Interviewer: The target is a DUF5071 domain-containing protein, with this sequence: MDIRELIPKHKKDFESIEKLKTLDLEELKLILPELLEWLQDMNWPIAREIQTILLHFPEDLTPHIRRIFRTSDGEWKYWILYSLLTDLPKHILIDLKPDLERINNYPTEDEKSSDLKYIVEDLLQRLE

The binder is an antibody Fv, starting from: VH: EVQLVQSGAEVKKPGESLKISCKGSGYNLLHYYIGWVRQMPGKGLEWMGIILIVPSKIRYSPSFQGQVTISADKSITTAYLQWSSLKASDTAMYYCARLLGQYYLAYWGQGTLVTVSS VL: DIVMTQTPLSSPVTLGQPASISCRSSQSLQDDDGNTYLSWLQQRPGQPPRLLIYDVSKRFSGVPDRFSGSGAGTDFTLKISRVEAEDVGVYYCMQSQQYPWTFGGGTKVEIK

The predicted pose of the binder on its target:
Amino acid sequence: MDIRELIPKHKKDFESIEKLKTLDLEELKLILPELLEWLQDMNWPIAREIQTILLHFPEDLTPHIRRIFRTSDGEWKYWILYSLLTDLPKHILIDLKPDLERINNYPTEDEKSSDLKYIVEDLLQRLE
Amino acid sequence: EVQLVQSGAEVKKPGESLKISCKGSGYNLLHYYIGWVRQMPGKGLEWMGIILIVPSKIRYSPSFQGQVTISADKSITTAYLQWSSLKASDTAMYYCARLLGQYYLAYWGQGTLVTVSS
Amino acid sequence: DIVMTQTPLSSPVTLGQPASISCRSSQSLQDDDGNTYLSWLQQRPGQPPRLLIYDVSKRFSGVPDRFSGSGAGTDFTLKISRVEAEDVGVYYCMQSQQYPWTFGGGTKVEIK
């Protein structure tokens, strides 16, 4: 079975979601960037299902989250902070501390316009 | 139960400003899309635009772009519809509605009647 | 803009009899993924609109099963199997396939 065929094809693709629930971390690692694209808006029908799947296996999210933080998509960054980072274990979240500090101290224009300040401050306070 | 509470009816004169509000009753609107809909007296429904309060995202119908301002105050989770200079043709009932997802106007406020007359 | 055309404009109905409302869009409401963005609203006299049907045929929470929606592409139908007194009001179809979102002109259902 080609794992890439399990990447959701549209916002209401719950059939793919059911198949994704059968994967383990090693299989999920292969498509993490593609799955994270479904967290661009938590109001998308399948977004909460994708969030739940990813949070069962948080160990490998960090490099992909950093990649998202380097984009110019402030709305996607906000939803990643809200949906994933708020629920990450502290020992994993701390690996993202430098990225959170950069957003807090030197936000890009997309990060300013997408209201990242308060959620980033809250996450940093949790790490103290 | 999901309910939206809007500010009360307004009677205004042409040229006056106005800001009407929409707030969730017993829940937080912060992460949901809120739509604004106009209904002119005896007429049908017109979509004016939508807002997501956080992260801030606003889209206007072209017919209303530049005619009204959709905004929010995230500290009190309240959405607003605002005119800088009202016209008699702005006389209408104005509804806010929380979307189901991002496509369907599902949970409606009670409406705010705005009357603009000399 | 997508134009939504409803027929009839007025539907007087004997209590307990069926009513059928047609909605036609000027272009397909189906996206490239096969999803169709059509909903039906009810507005009772003196009340705000209320969502009845979304995704063409799905009843919203609390909507009685006498309401059903059907259709595809550009042609859609709302049916009330047995009209009750509380069903009096104006019914609107709405498309959310593309901005700006647009409504049908409304169909008034009344008891004769």

Where on the target does it sit?

Designer: The site joins helical residues, including Glu75, Tyr78, Trp79 and Tyr82, to loops carrying Asp41, Asn43, Trp44, Asp115 and a basic stretch from Lys9 to Lys12. Every structure and effect on binding here is a computational prediction, not a measurement. H: and L: mark the antibody's heavy and light chains, target residues have no prefix, and numbering is sequential along each chain.

Interviewer: H:Tyr33, in CDR-H1, hydrogen-bonds to Asp41 and rests against it and Asn43. Does H:Tyr33 to Gly improve recognition?

Designer: No, predicted recognition worsens sharply, and no reliable binding arrangement emerges. Losing both ring and hydroxyl probably removes an anchor.

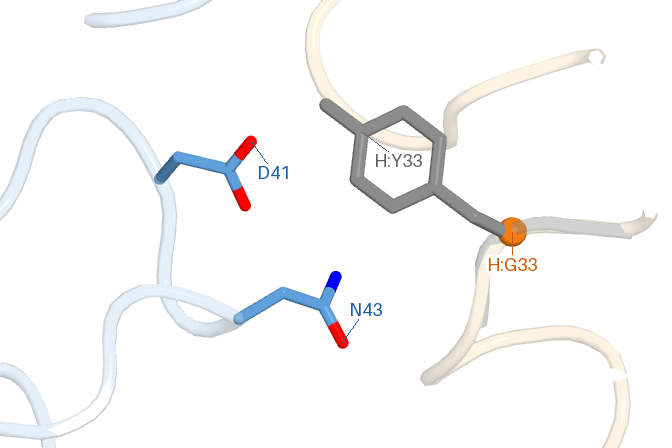
H:Tyr33 to Gly, overlaid on the reference pose near Asp41 and Asn43, with the old side chain gray, the new orange and target residues blue. Each close-up shows one of several predicted models, with close polar atoms joined by dashes; the text counts only contacts that most of the models share.

Interviewer: H:Ser56 in CDR-H2 makes a backbone hydrogen bond with Asp115. In CDR-H3, H:Gln102 hydrogen-bonds to Trp44 and H:Tyr104 grazes Lys12. How does combining H:Ser56 to Gly, H:Gln102 to Tyr and H:Tyr104 to Asn compare with the reference, our best design so far?

Designer: Far behind in predicted binding. Its placement is uncertain, and no single change can be blamed.

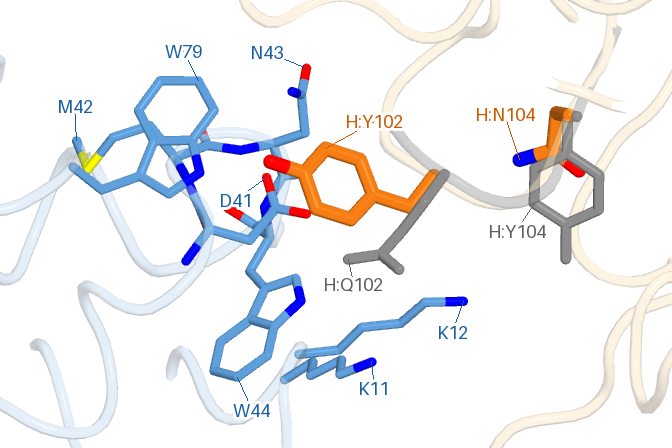
H:Gln102 to Tyr and H:Tyr104 to Asn, overlaid on the reference pose near Lys12, Asp41 and Trp44.

Interviewer: H:Tyr103 in CDR-H3 hydrogen-bonds to Lys11. Tell me whether H:Tyr103 to Asp affects binding.

Designer: It seems to: predicted binding improves greatly, making this the reference. The aspartate only brushes Lys12, so direct contacts don't explain the gain. Negative charge may suit this lysine-rich loop.

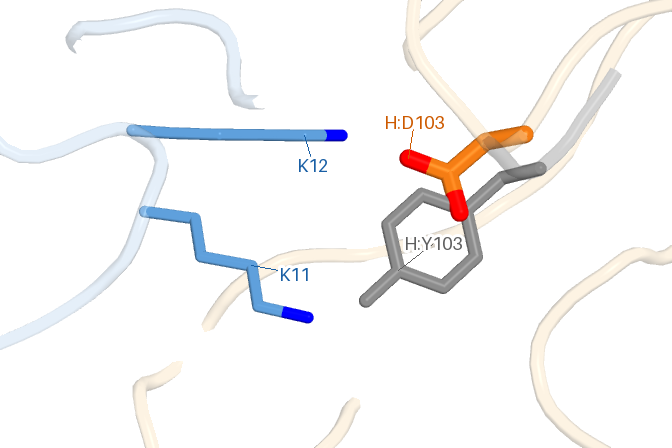
H:Tyr103 to Asp, with Lys11 and Lys12.

Interviewer: H:Tyr33 holds Asp41, H:Gly101 in CDR-H3 skims Asn43, and L:Asn35 in CDR-L1 hydrogen-bonds to His10 and touches Lys12. Do H:Tyr33 to Thr, H:Gly101 to Tyr and L:Asn35 to Tyr together improve recognition?

Designer: No, modelled recognition is much worse, with no dependable pose. Lost hydrogen bonds or added bulk could be responsible.

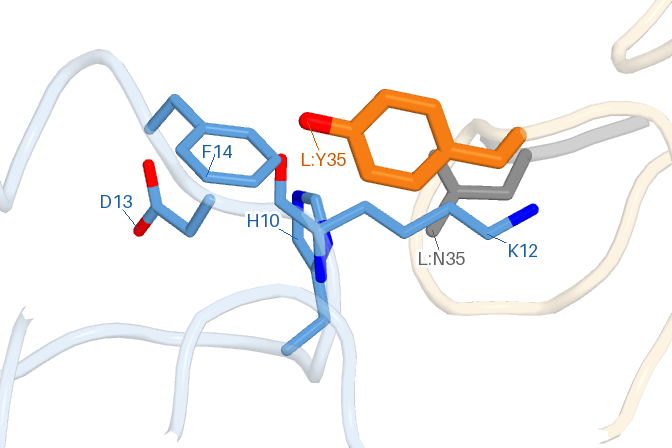
L:Asn35 to Tyr, overlaid on the reference pose near His10 and Lys12.

Interviewer: H:Gln102 now hydrogen-bonds to Asp41 and Trp44, lying against the latter. How does H:Gln102 to Thr stack up?

Designer: Ahead in predicted binding, so it joins H:Asp103 in the reference. Threonine hydrogen-bonds to Lys11 and nestles against Asn43. A shorter polar side chain may fit better between those loops.

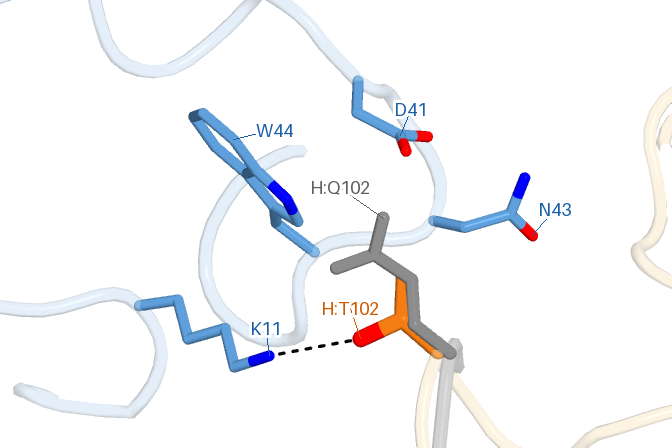
H:Gln102 to Thr, with Lys11, Asp41, Asn43 and Trp44.

Interviewer: H:Tyr33 still bonds to Asp41 and touches Asn43. Tell me whether H:Tyr33 to Thr alone affects binding.

Designer: It seems to: computed binding weakens severely, leaving the pose unresolved. Threonine has a hydroxyl too, but presumably lacks the reach and packing surface needed here.

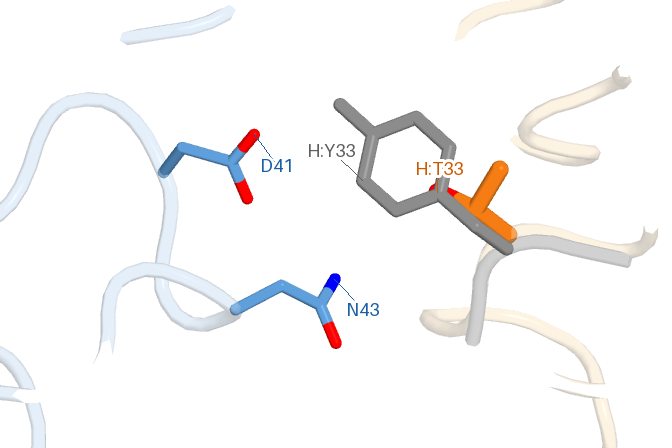
H:Tyr33 to Thr, overlaid on the reference pose near Asp41 and Asn43.

Interviewer: In CDR-H2, H:Leu52 grazes Asn43 and Trp79, and H:Val54 leans on Tyr78. L:Tyr37 in CDR-L1 lies against Lys11. Do H:Leu52 to Arg, H:Val54 to Leu and L:Tyr37 to Asn confer better recognition?

Designer: Yes, predicted recognition improves, and all three enter the reference. H:Arg52 forms salt bridges with Asp41 and Glu75 while resting on Trp79. H:Leu54 contacts both Tyr78 and Asp115, and L:Asn37 hydrogen-bonds to Lys12. Pairing arginine with those acids is a plausible reason, but this candidate cannot separate the contributions.

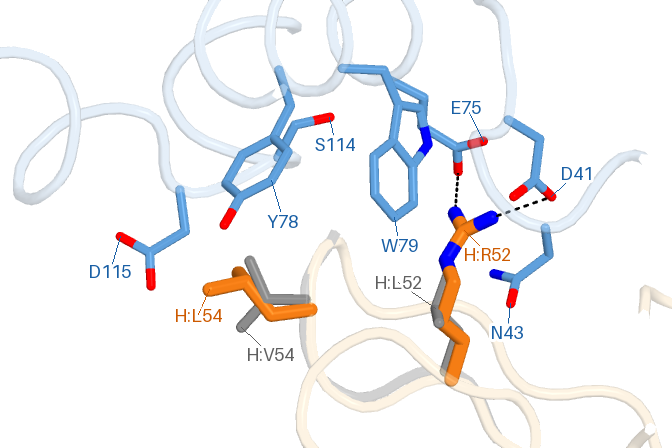
H:Val54 to Leu and H:Leu52 to Arg, with Asp41, Glu75, Tyr78, Trp79 and Asp115.

Interviewer: L:Asp33 in CDR-L1 sits against His10. How does L:Asp33 to Gly compare?

Designer: Roughly level in the prediction, so the reference stays. Glycine hardly reaches His10, suggesting that this contact contributes little.

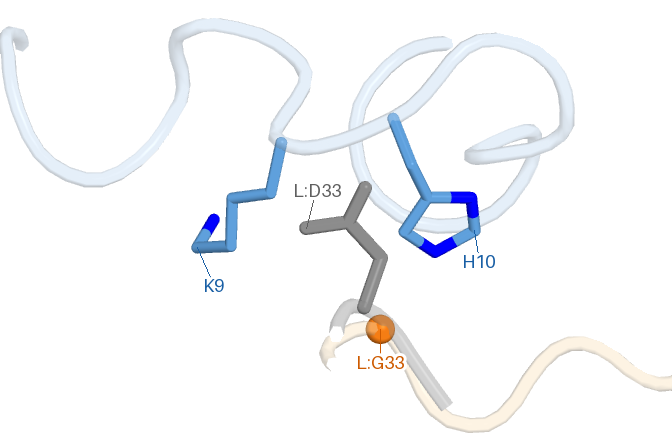
L:Asp33 to Gly, with Lys9 and His10.

Interviewer: H:Ser56 now just brushes Glu75. Tell me whether H:Ser56 to Ile affects binding.

Designer: It doesn't appear to in the model, and serine stays. Isoleucine only skims Glu75 and Ser113, probably burying too little surface to help.

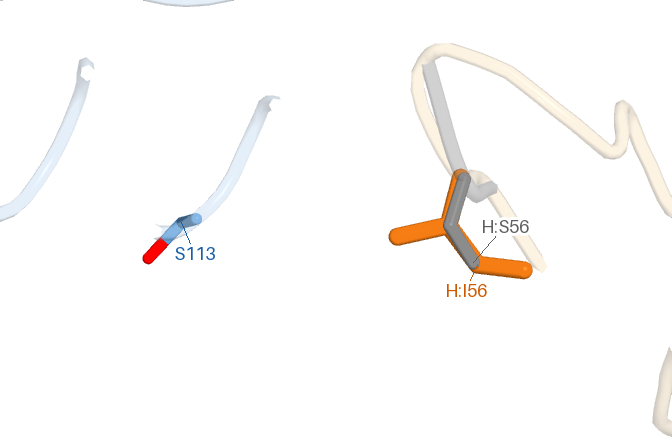
H:Ser56 to Ile, with Ser113.

Interviewer: H:His31 in CDR-H1 lies against Tyr78, Trp79 and Tyr82, hydrogen-bonds to Tyr78 and has a backbone bond with Asn43. H:Gly101 grazes Asn43, while H:Thr102 touches it and bonds to Lys11. Do H:His31 to Phe, H:Gly101 to Asn and H:Thr102 to Asp improve recognition?

Designer: No, predicted recognition falls steeply. H:Phe31 loses the Tyr78 hydrogen bond, and H:Asn101 meets Pro45. H:Asp102 gains a salt bridge to Lys11 and a backbone bond with Asn43, but sits near the like-charged Asp41. Elsewhere, H:Asp103 pairs with Lys12 and L:Asn35 touches it, while H:Lys57 loses its salt bridge to Glu75. Repulsion and lost bonds may outweigh the gains.

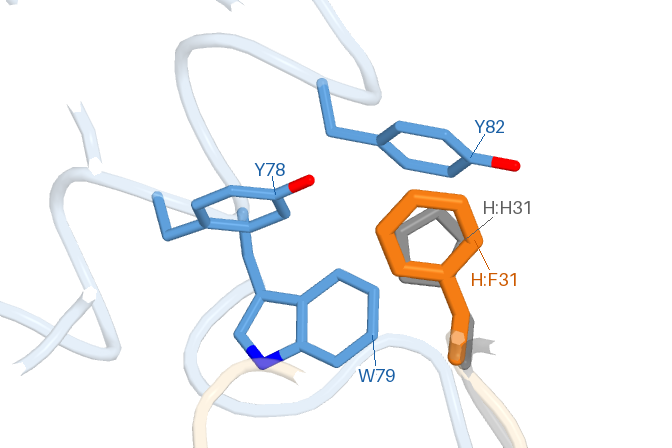
H:His31 to Phe, with Tyr78, Trp79 and Tyr82.

Interviewer: In the reference, H:Asp103 now forms a salt bridge with Lys11. How does H:Asp103 to Lys stack up?

Designer: Far behind on computed binding, with no trustworthy pose. A positive charge here probably repels Lys11 and Lys12.

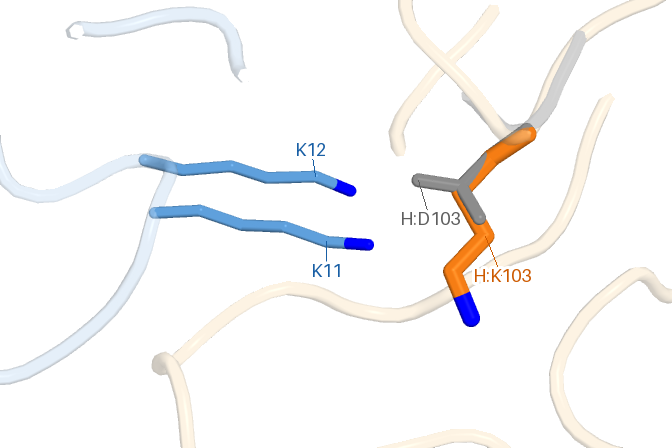
H:Asp103 to Lys, overlaid on the reference pose near Lys11 and Lys12.

Interviewer: H:His31 bonds to Tyr78 within that aromatic patch. Tell me whether H:His31 to Phe by itself affects binding.

Designer: It seems to: predicted binding weakens greatly. Phenylalanine keeps the aromatic packing and the backbone bond with Asn43, but lacks histidine's ring nitrogens. That points to the Tyr78 hydrogen bond as important, and this change alone could account for the earlier triple candidate's decline.

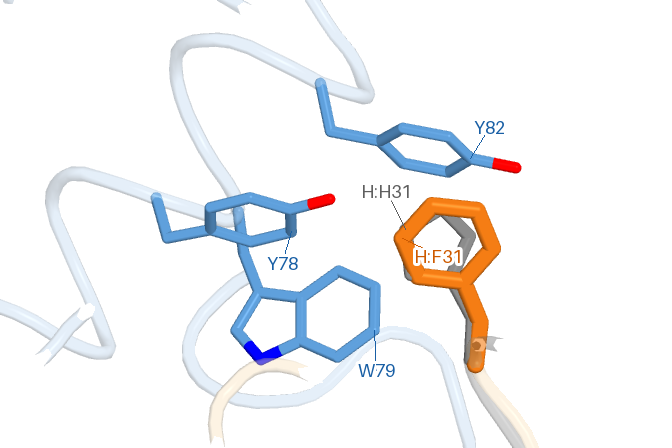
H:His31 to Phe alone, with Tyr78, Trp79 and Tyr82.

Interviewer: H:Ser56 has only its faint contact with Glu75. Does H:Ser56 to Asn improve recognition?

Designer: No; modelled recognition is essentially unaffected, and the reference stands. Asparagine also just grazes Glu75, so the position looks peripheral.

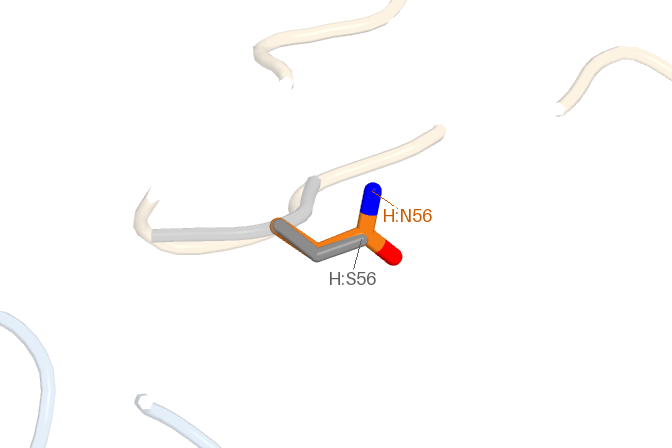
H:Ser56 to Asn, with no target residue close enough to draw.

Interviewer: H:Arg52 bridges Asp41 and Glu75 and rests on Trp79. How does H:Arg52 to Tyr compare?

Designer: Far behind in the prediction, with no settled placement. Tyrosine is neutral and cannot replace the salt bridges, and its rigid ring may also fit poorly.

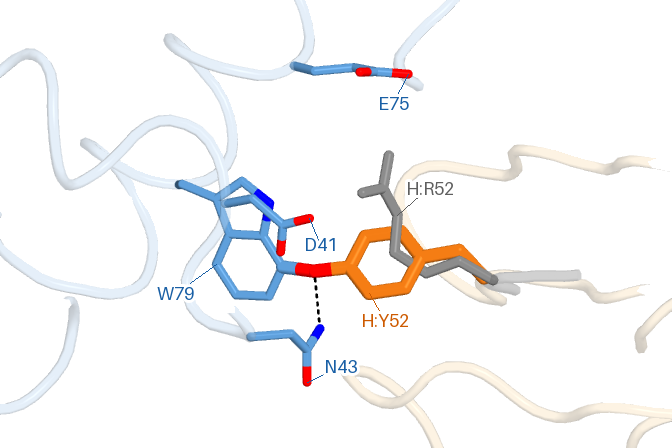
H:Arg52 to Tyr, overlaid on the reference pose near Asp41, Asn43, Glu75 and Trp79.

Interviewer: H:Tyr32 in CDR-H1 and H:Gly101 both skim Asn43, and H:Asp103 pairs with Lys11. Tell me whether combining H:Tyr32 to Leu, H:Gly101 to Tyr and H:Asp103 to Thr affects binding.

Designer: It seems to: expected binding is much weaker, and the geometry is uncertain. Lost charge pairing or crowding in CDR-H3 could contribute, though neither is isolated.

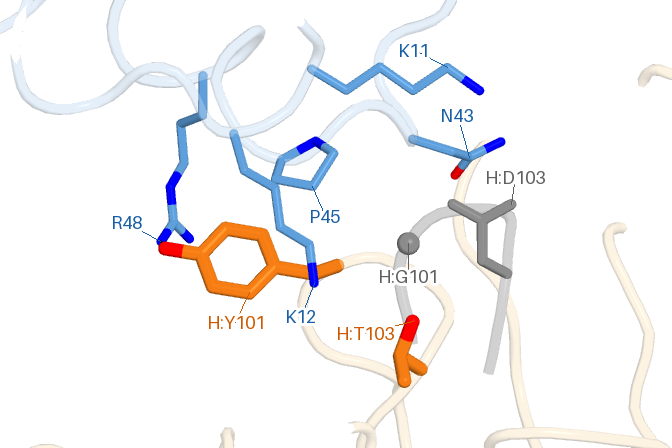
H:Gly101 to Tyr and H:Asp103 to Thr, with Lys11, Lys12, Asn43, Pro45 and Arg48.

Interviewer: H:Gly101 scarcely meets Asn43. Does H:Gly101 to Arg confer better recognition?

Designer: No, predicted recognition worsens. Arginine lies against Pro45, and L:Asn35 gains contact with Lys12, so the contacts don't explain the loss. The loop may need glycine's small size or flexibility.

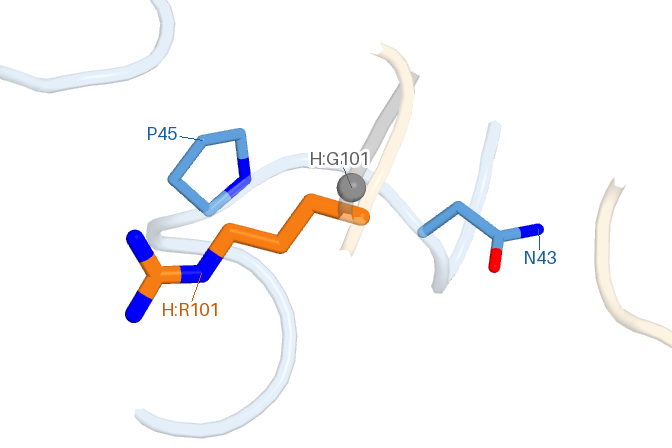
H:Gly101 to Arg, with Asn43 and Pro45.

Interviewer: Which candidate comes out best overall?

Designer: The one carrying H:Tyr103 to Asp, H:Gln102 to Thr, H:Leu52 to Arg, H:Val54 to Leu and L:Tyr37 to Asn. It is predicted to bind far better than the start, with a confidently modelled interface.

Its sequence is: VH: EVQLVQSGAEVKKPGESLKISCKGSGYNLLHYYIGWVRQMPGKGLEWMGIIRILPSKIRYSPSFQGQVTISADKSITTAYLQWSSLKASDTAMYYCARLLGTDYLAYWGQGTLVTVSS VL: DIVMTQTPLSSPVTLGQPASISCRSSQSLQDDDGNTNLSWLQQRPGQPPRLLIYDVSKRFSGVPDRFSGSGAGTDFTLKISRVEAEDVGVYYCMQSQQYPWTFGGGTKVEIK

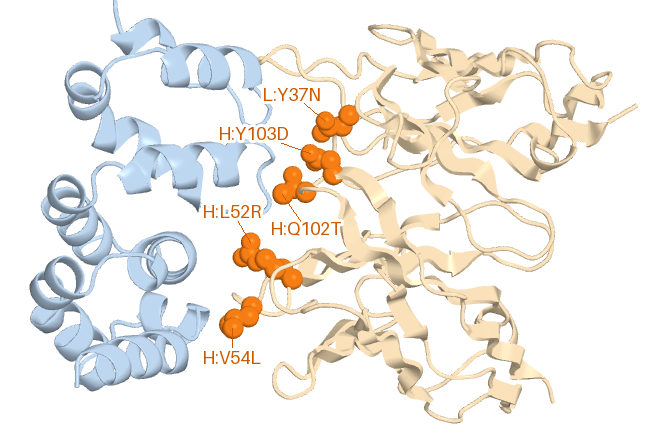
The whole final complex, with the target pale blue, the binder pale orange and side chains that differ from the start as orange spheres.

Interviewer: What does this target want from a binder?

Designer: The predictions favor matching charge patch by patch. The acidic Asp41 and Glu75 suit H:Arg52, with H:Lys57 also pairing with Glu75 and the framework's H:Lys74 with Asp115. The basic loop suits acidic and small polar partners: H:Asp103 and H:Thr102 at Lys11, L:Asp55 and L:Asn37 at Lys12, and L:Asn35 at His10. H:Tyr104 adds a hydrogen bond to Lys12.

They also favor rings that both pack and hydrogen-bond, namely H:His31 at Tyr78 and H:Tyr33 at Asp41, with nonpolar H:Leu54 and H:Pro55 against the aromatic patch. H:Ser56 and L:Asp33 tolerate the single changes tried. The predictions argue against shrinking H:Tyr33, making H:His31 nonpolar, trading H:Arg52 for a neutral ring, reversing the charge of H:Asp103 or adding bulk at H:Gly101.